Substitutions in an antibody Fv directed against ClpS

The target was ClpS, the adapter protein of the ATP-dependent Clp protease, from the Rhizobium/Agrobacterium group. Its site comprised two helical stretches, one largely hydrophobic and the other rich in charged residues, together with their adjoining loops.

Target sequence: MSEDTTLKPKTKTKTKLERPKLYKVLLVNDDYTPREFVTMVLKAVFRMSEETGYRVMLTAHRMGLAVVVVCTKDIAETKAKEAVDLAKEAGFPLMFITEPEE

Starting Fv: VH: QVQLQQSGPRLVRPSQTLSLTCAISGDSSTTSLIIDSWIRQSPSRGLEWLGRTIRLGGTLDDYAVSVKSRITVNPDTSRNQFTLQLNSVTPEDTALYYCARAVRTSGQPLSAFQYWGQGTLVTVSS VL: QSALTQPASVSGSPGQSITISCTGTSSDIGNLDLVSWYQQHPDKAPKVLLYEVSKRASGVSSRFSGSKSGNTASLTISGLQAEDQADYHCSSVAKKQGYVFGGGTKLTVL

Modelled complex:
Amino acid sequence: MSEDTTLKPKTKTKTKLERPKLYKVLLVNDDYTPREFVTMVLKAVFRMSEETGYRVMLTAHRMGLAVVVVCTKDIAETKAKEAVDLAKEAGFPLMFITEPEE
Amino acid sequence: QVQLQQSGPRLVRPSQTLSLTCAISGDSSTTSLIIDSWIRQSPSRGLEWLGRTIRLGGTLDDYAVSVKSRITVNPDTSRNQFTLQLNSVTPEDTALYYCARAVRTSGQPLSAFQYWGQGTLVTVSS
Amino acid sequence: QSALTQPASVSGSPGQSITISCTGTSSDIGNLDLVSWYQQHPDKAPKVLLYEVSKRASGVSSRFSGSKSGNTASLTISGLQAEDQADYHCSSVAKKQGYVFGGGTKLTVL
Repeated sequence: MSEDTTLKPKTKTKTKLERPKLYKVLLVNDDYTPREFVTMVLKAVFRMSEETGYRVMLTAHRMGLAVVVVCTKDIAETKAKEAVDLAKEAGFPLMFITEPEE
Repeated sequence: QVQLQQSGPRLVRPSQTLSLTCAISGDSSTTSLIIDSWIRQSPSRGLEWLGRTIRLGGTLDDYAVSVKSRITVNPDTSRNQFTLQLNSVTPEDTALYYCARAVRTSGQPLSAFQYWGQGTLVTVSS
Repeated sequence: QSALTQPASVSGSPGQSITISCTGTSSDIGNLDLVSWYQQHPDKAPKVLLYEVSKRASGVSSRFSGSKSGNTASLTISGLQAEDQADYHCSSVAKKQGYVFGGGTKLTVL
């Protein structure tokens, strides 16, 4: 994608830079997926340390949801899909979702 | 070219521990998810999954409810092997035992066992 | 008792198509697309034919196809050949139970 800021056909000169909209990836708690597997996915897909992955997993367990990362829409959707697919292949219902950050 | 080679005893007495080893050769190191399992087969029960080691950076063991109290599956990555230990066997544990591997390759998701050992018929009898 | 139900036997003549059913529950086949099919010749280990309901393993003929409707998965073998005479096993992943298998179907080619 070009960054010459030609996003529309208007004739006005534009000097503003538009920031991409950011998205959260959320870990959704479930009662079936082993805690160790959740931590393994957080480390493998989201590059967390063992300690950080464990804390995010516990947050999801306690609160029902946990923010995993905030990034651009494409990256958030790609990583969420990768994590969900790994869990599916291992037979677990582990879920990650995306939503806009506000 | 991945090969799984099994070894271990073919006769075990009741109450003893059944131990089998699965050695893996020709393995590619590019896969992100590896599932190594023990599966047994008998005329009366068909194919029966016993347990697995899941490797995704770290490792996690997962066992069938029917044998969970008696089973251990141990990876030995330094020798590219994994083992089965089944404690307190009875004649109902007589079966053909297989090791099997499922791997994720080239971005294709996979939930099936692509590679199987040759099988070891284990008889449990007095 | 097998977690998944298959017919004990099925038969067909060379050139015909046959279908083997595999029925489970919503916790294994119904809600997950993780059904696999294995072919097993006498004295041989199982060989994967299909995974994720309908995907063929490498080197498997397009004569083998798979589908799922509700809690029932199906393996169809078209253009039946003598070499297809074997046992066929379905499997799935069941929530909290791990891998589950059908009881197997013996296919006879007449």

On the target, Glu36, Phe37, Met40, Val41 and Ala44 lay in the first helix, preceded by loop residues Tyr32 and Pro34. The second carried Glu82, Asp85, Leu86, Lys88, Glu89 and Ala90, followed by Gly91 and Phe92 in a loop. Binder residues are labelled heavy-chain or light-chain, and all others belong to ClpS. Numbering is sequential along each chain and follows no antibody scheme. All structures and binding effects described here were computed, and none was measured.

1. The first round combined heavy-chain S29V, at a CDR-H1 position without steady target contact, and light-chain L34D, whose CDR-L1 leucine rested against Lys88. The pair was predicted to boost binding over the start and became the running best. Neither new residue held a steady contact. Longer-range attraction between the aspartate and Lys88 may have helped, but the two effects were not separated.

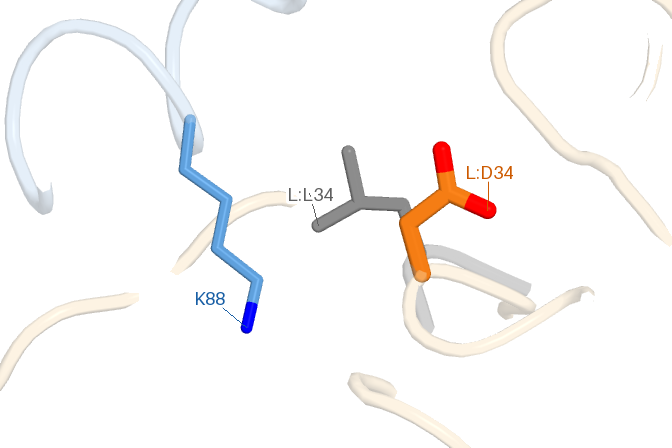
Light-chain L34D beside Lys88, with the old side chain in gray, the new one in orange and the target residue in blue. These views use one predicted model apiece and draw its polar contacts as dashes; some don't hold up in repeat predictions, and the text doesn't count them.

2. Heavy-chain L56M altered a CDR-H2 leucine nestled among Phe37, Met40, Val41, Ala44 and Leu86, while light-chain K96L replaced a CDR-L3 lysine then lacking steady contact. Together they were predicted to diminish binding greatly. Methionine kept the same neighbours, the new leucine reached Tyr32, and heavy-chain Ser111 lost Glu89. These modest changes did not explain so large a loss.

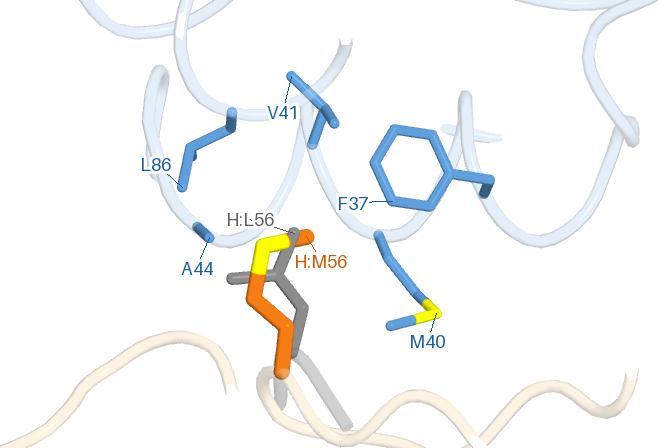
Heavy-chain L56M among Phe37, Met40, Val41, Ala44 and Leu86.

3. In heavy-chain I35D+I54E, acids replaced a CDR-H1 isoleucine touching Ala90 and a CDR-H2 isoleucine touching Phe37 and Phe92. Predicted binding was sharply diminished, and the complex could not be modelled reliably. Burying charges against nonpolar surface was probably costly, at either position or both.

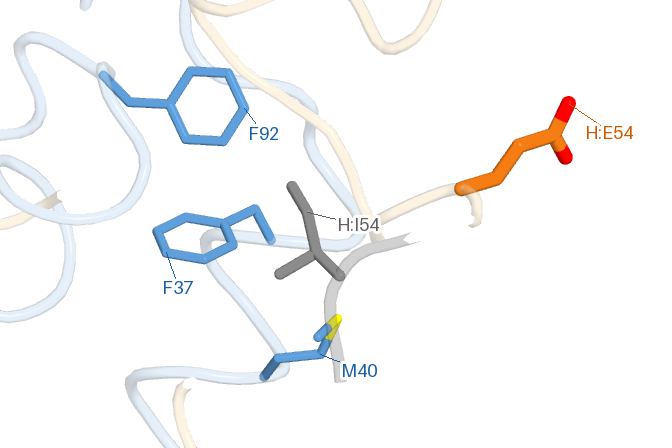
Heavy-chain I54E, superimposed on the earlier pose, with Phe37, Met40 and Phe92.

4. Heavy-chain T59A+R104A shortened a CDR-H2 threonine that grazed Met40 and a CDR-H3 arginine that lay against Leu86 and formed a salt bridge with Glu89. This was predicted to diminish binding severely. No dependable pose emerged. Removal of the salt bridge was the likelier cause, although it was not tested alone.

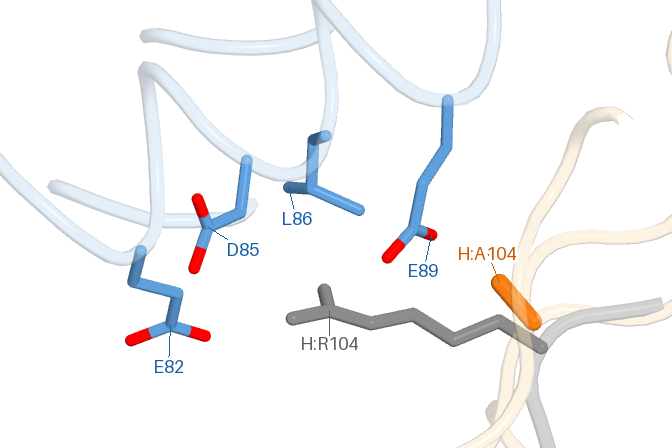
Heavy-chain R104A, overlaid on the earlier pose, with Glu82, Asp85, Leu86 and Glu89.

5. The next pair was heavy-chain R52Y+P109N. The CDR-H2 arginine had hydrogen-bonded to the backbone of Ala90, and the CDR-H3 proline had lightly brushed Glu89. Computed binding was greatly diminished, leaving the placement of the Fv uncertain. Tyrosine may have been unable to reproduce the arginine's bond, though losing the proline could also have loosened CDR-H3.

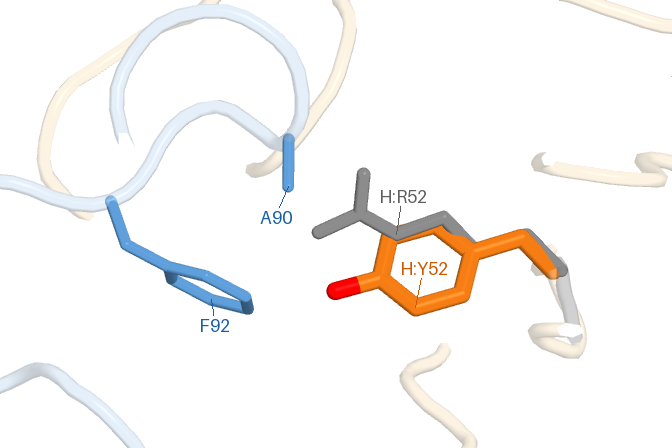
Heavy-chain R52Y, placed on the earlier pose, near Ala90 and Phe92.

6. Heavy-chain T59F and light-chain V93Y put aromatic rings in place of the threonine skimming Met40 and a CDR-L3 valine seated on Gly91. The combination was predicted to diminish binding. Both rings merely retained the old contacts, which left the decline unexplained.

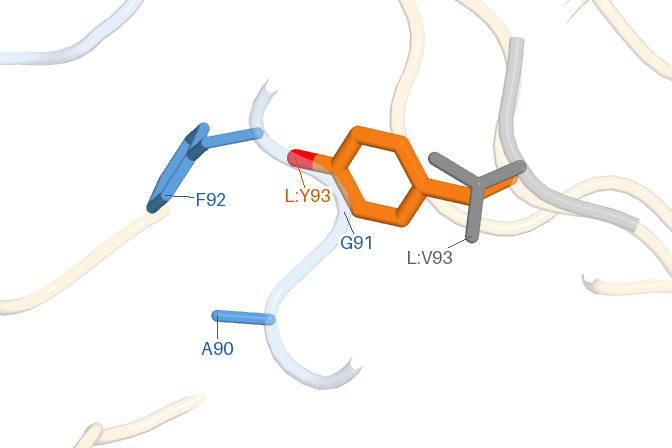
Light-chain V93Y beside Ala90, Gly91 and Phe92.

7. Heavy-chain T30S+G107D changed positions in CDR-H1 and CDR-H3, neither in steady contact with ClpS. The substitutions were predicted to boost binding, and both entered the running best. The new residues also made no lasting contact, and heavy-chain Ser111 eased away from Glu89. The contacts thus offered no explanation, although an effect on loop conformation was possible.

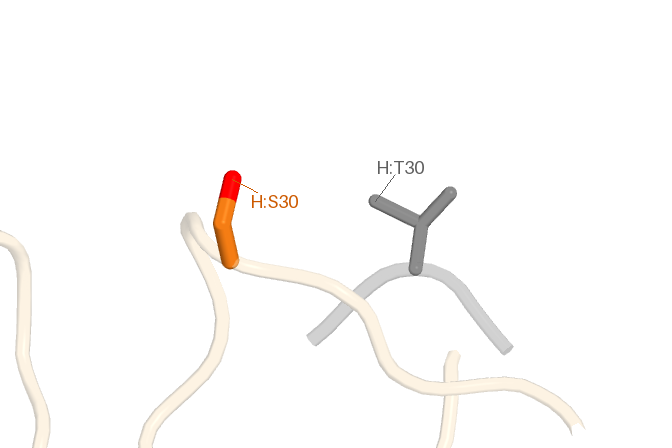
Heavy-chain T30S, with the old binder superimposed on the new pose and no target residue near enough to draw.

8. Heavy-chain P109R alone replaced the proline, which now rested on Glu89. It was predicted to diminish binding greatly. The pose shifted, bringing the arginine against Lys88, Gly91 and Phe92, and light-chain Leu32 against Tyr32 and Pro93. Meanwhile heavy-chain Leu110 lost its backbone hydrogen bond to Glu89, heavy-chain Arg104 left Leu86, and light-chain Val93 left Gly91. The long side chain apparently could not fit without displacing more valuable interactions.

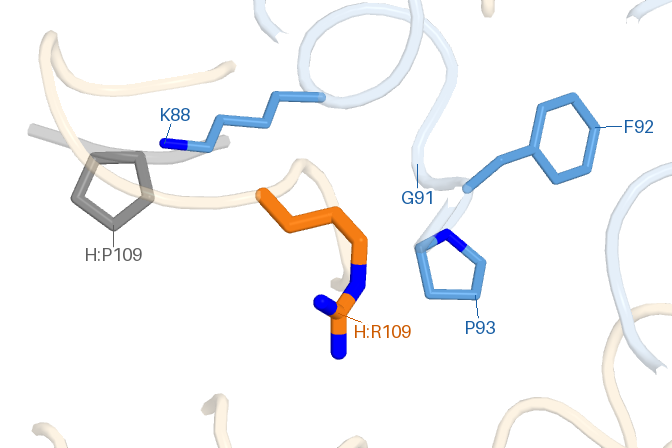
Heavy-chain P109R with Lys88, Gly91, Phe92 and Pro93, the old binder overlaid on the new pose.

9. Heavy-chain L56I+P109R again replaced the proline on Glu89, and also changed the leucine spanning the hydrophobic helix and Leu86. Predicted binding was again heavily diminished. In a shifted pose, isoleucine missed Val41 and Ala44, arginine met Gly91, Phe92 and Pro93, and the backbone bond of heavy-chain Leu110 moved from Glu89 to Lys88. Since the arginine alone had been damaging, the isoleucine's share was unclear.

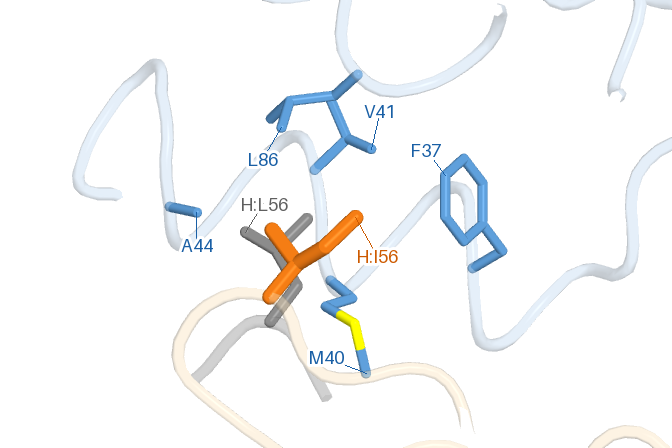
Heavy-chain L56I with Phe37, Met40, Val41, Ala44 and Leu86.

10. Heavy-chain L110A trimmed a CDR-H3 leucine that both leaned on Glu89 and bonded to it through the backbone. This single substitution was predicted to boost binding and was carried into the running best. Alanine preserved the hydrogen bond but gave up the packing, and heavy-chain Leu33 also parted from Glu89. The position's value therefore seemed to lie in its backbone, with a bulky hydrophobic group perhaps ill suited beside a carboxylate.

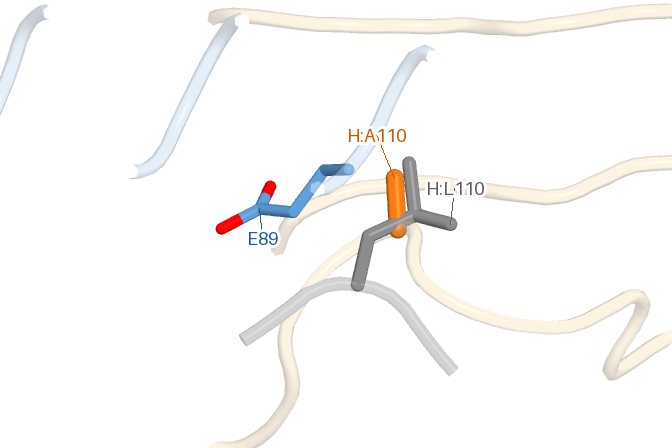
Heavy-chain L110A next to Glu89.

11. With heavy-chain L56K, lysine replaced the leucine that now contacted Met40, Val41, Ala44 and Leu86. The change was predicted to diminish binding drastically, and no trustworthy pose was obtained. This hydrophobic patch probably offered nothing to compensate for stripping water from a charged amine.

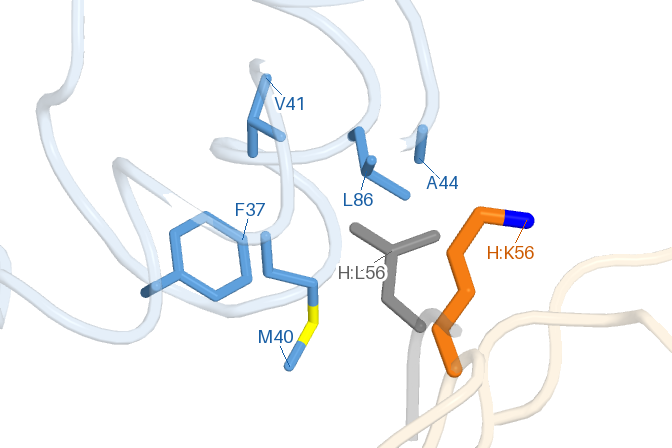
Heavy-chain L56K with Phe37, Met40, Val41, Ala44 and Leu86.

12. This round joined heavy-chain S111D, at a CDR-H3 serine just reaching Glu89, with light-chain V93Y at the valine on Gly91. Modelled binding was greatly diminished. Both residues kept their partners, but the pose moved: heavy-chain Leu56 lost Met40, light-chain Lys95 lost Tyr32, and heavy-chain Leu60 gained Phe92. Repulsion between the aspartate and Glu89 may have compounded any cost of the tyrosine.

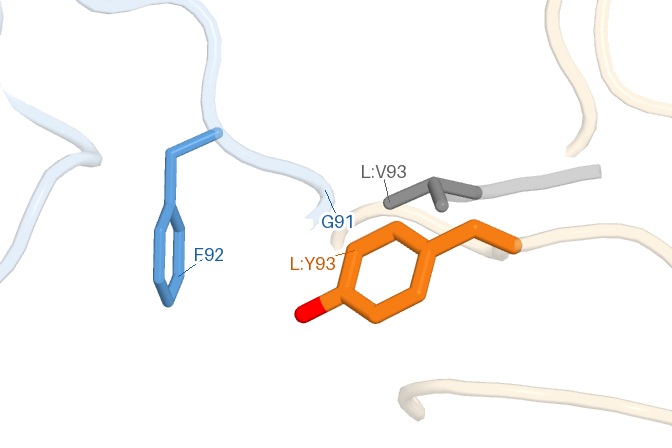
Light-chain V93Y near Gly91 and Phe92.

13. Heavy-chain I35F+L56V enlarged the isoleucine on Ala90 and shortened the leucine in the hydrophobic patch. The pair was predicted to diminish binding sharply. Phenylalanine added a contact with Glu89, as did heavy-chain Leu33, whereas valine reached only Phe37 and Met40. Losing Val41, Ala44 and Leu86 plausibly mattered, though crowding by the ring could not be excluded.

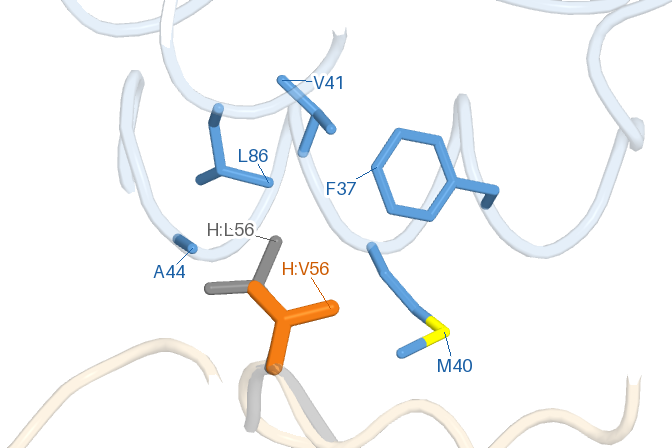
Heavy-chain L56V with Phe37, Met40, Val41, Ala44 and Leu86.

14. Heavy-chain L60I changed the branching of a CDR-H2 leucine lying across Pro34, Glu36, Phe37 and Met40. Predicted binding was essentially unchanged, and the running best kept leucine. Isoleucine covered the same residues, suggesting that this surface accepted either aliphatic shape.

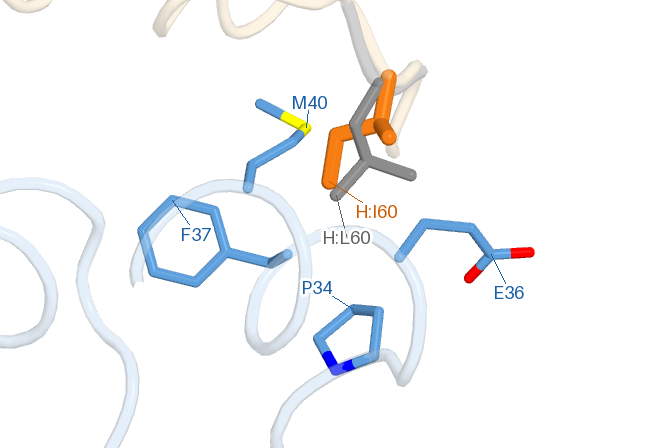
Heavy-chain L60I with Pro34, Glu36, Phe37 and Met40.

15. Heavy-chain L60T+R104Y replaced that same leucine and the arginine paired with Glu89. These substitutions were predicted to diminish binding greatly. Threonine retained only Met40, while tyrosine touched Leu86 and Glu89 without a salt bridge. Heavy-chain Leu33 met Glu89, and the like-charged light-chain Glu52 came close to it. Poorer hydrophobic coverage and poorer charge pairing could each have contributed.

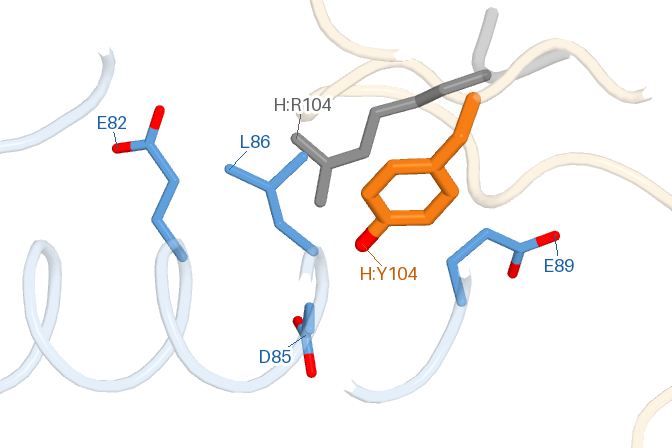
Heavy-chain R104Y with Glu82, Asp85, Leu86 and Glu89.

16. Heavy-chain P109V, at the proline on Glu89, was combined with light-chain E52P, at a CDR-L2 glutamate grazing Lys88. Computed binding stayed about level, and neither was retained. Valine maintained the Glu89 contact, and the new proline had no steady partner. Unless the two effects cancelled, a compact nonpolar residue seemed to fit where arginine had not.

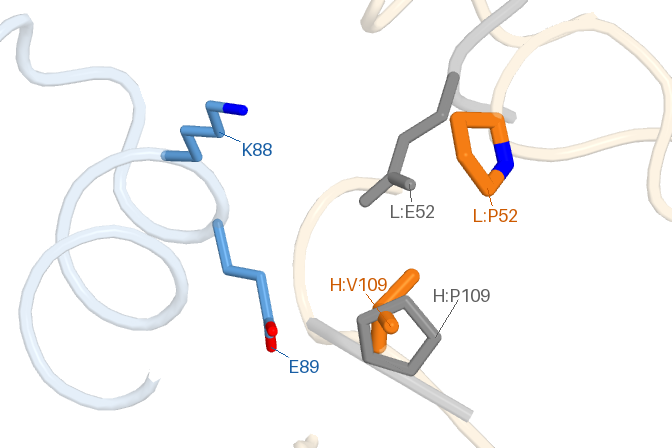
Heavy-chain P109V and light-chain E52P with Lys88 and Glu89.

17. Heavy-chain R55Y exchanged a CDR-H2 arginine that had no consistent target contact. It was predicted to leave binding much the same and was not adopted. Heavy-chain Leu33 regained Glu89, but the tyrosine itself stayed off the interface, which probably accounted for the tolerance.

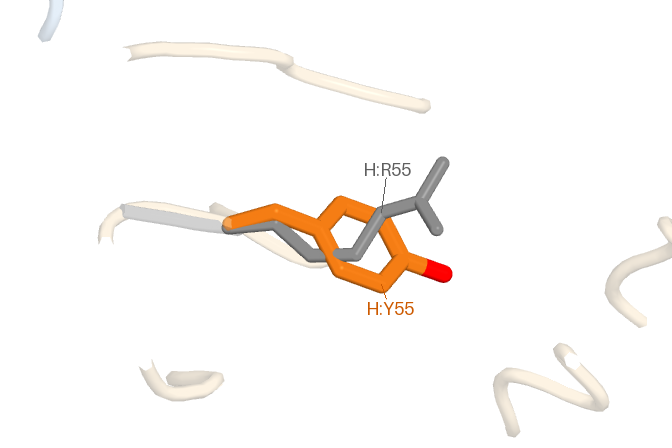
Heavy-chain R55Y, with no target residue close enough to show.

18. Heavy-chain I35H and light-chain V93H introduced histidines at the aliphatic residues touching Ala90 and Gly91, respectively. The pair was predicted to diminish binding. The heavy-chain histidine hydrogen-bonded to the backbone of Glu89, while the light-chain histidine bonded to that of Gly91 and also contacted Phe92. The new bonds may not have repaid the cost of burying larger, more polar groups.

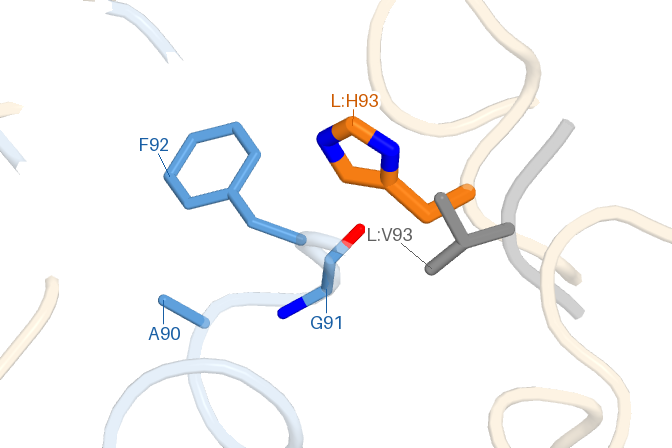
Light-chain V93H beside Ala90, Gly91 and Phe92.

The best design overall was that of round 10, carrying heavy-chain S29V+T30S+G107D+L110A and light-chain L34D. Together these substitutions were predicted to boost binding greatly over the start, and the interface was modelled with confidence.

Final Fv: VH: QVQLQQSGPRLVRPSQTLSLTCAISGDSVSTSLIIDSWIRQSPSRGLEWLGRTIRLGGTLDDYAVSVKSRITVNPDTSRNQFTLQLNSVTPEDTALYYCARAVRTSDQPASAFQYWGQGTLVTVSS VL: QSALTQPASVSGSPGQSITISCTGTSSDIGNLDDVSWYQQHPDKAPKVLLYEVSKRASGVSSRFSGSKSGNTASLTISGLQAEDQADYHCSSVAKKQGYVFGGGTKLTVL

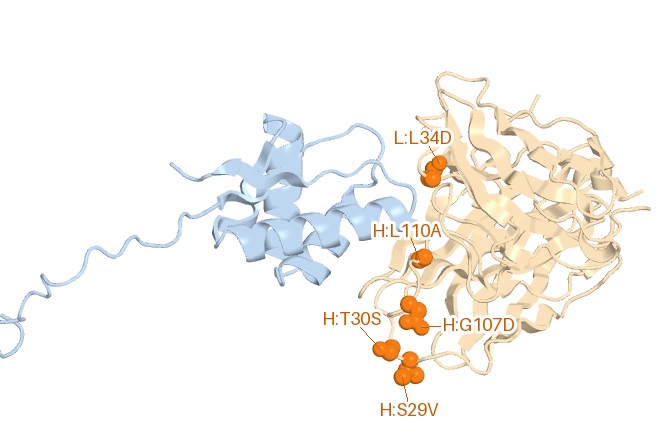
The whole final complex, with ClpS in pale blue, the Fv in pale orange and side chains differing from the start as orange spheres.

Against the hydrophobic part of ClpS, the predictions favored aliphatic side chains in CDR-H2: heavy-chain Leu56 on Met40, Val41, Ala44 and Leu86, heavy-chain Ile54 on Phe37 and Phe92, and leucine or isoleucine at heavy-chain position 60. Around Glu89 they favored a salt bridge from heavy-chain Arg104, proline or valine at heavy-chain position 109, and a small heavy-chain Ala110 bonding through its backbone. Heavy-chain Arg52 and Ile35 held Ala90, light-chain Val93 covered Gly91, and light-chain Lys95 and Lys96 lay against Tyr32. Many of these preferences rested on paired substitutions and were correspondingly less certain.

The predictions disfavored charge on the hydrophobic patch, arginine at heavy-chain position 109, and variants that removed the Glu89 salt bridge or put an acid directly beside that glutamate. Designs with rings at heavy-chain position 35 or light-chain position 93 also fared worse. Overall, predicted binding depended more on preserving well-matched contacts than on adding new ones.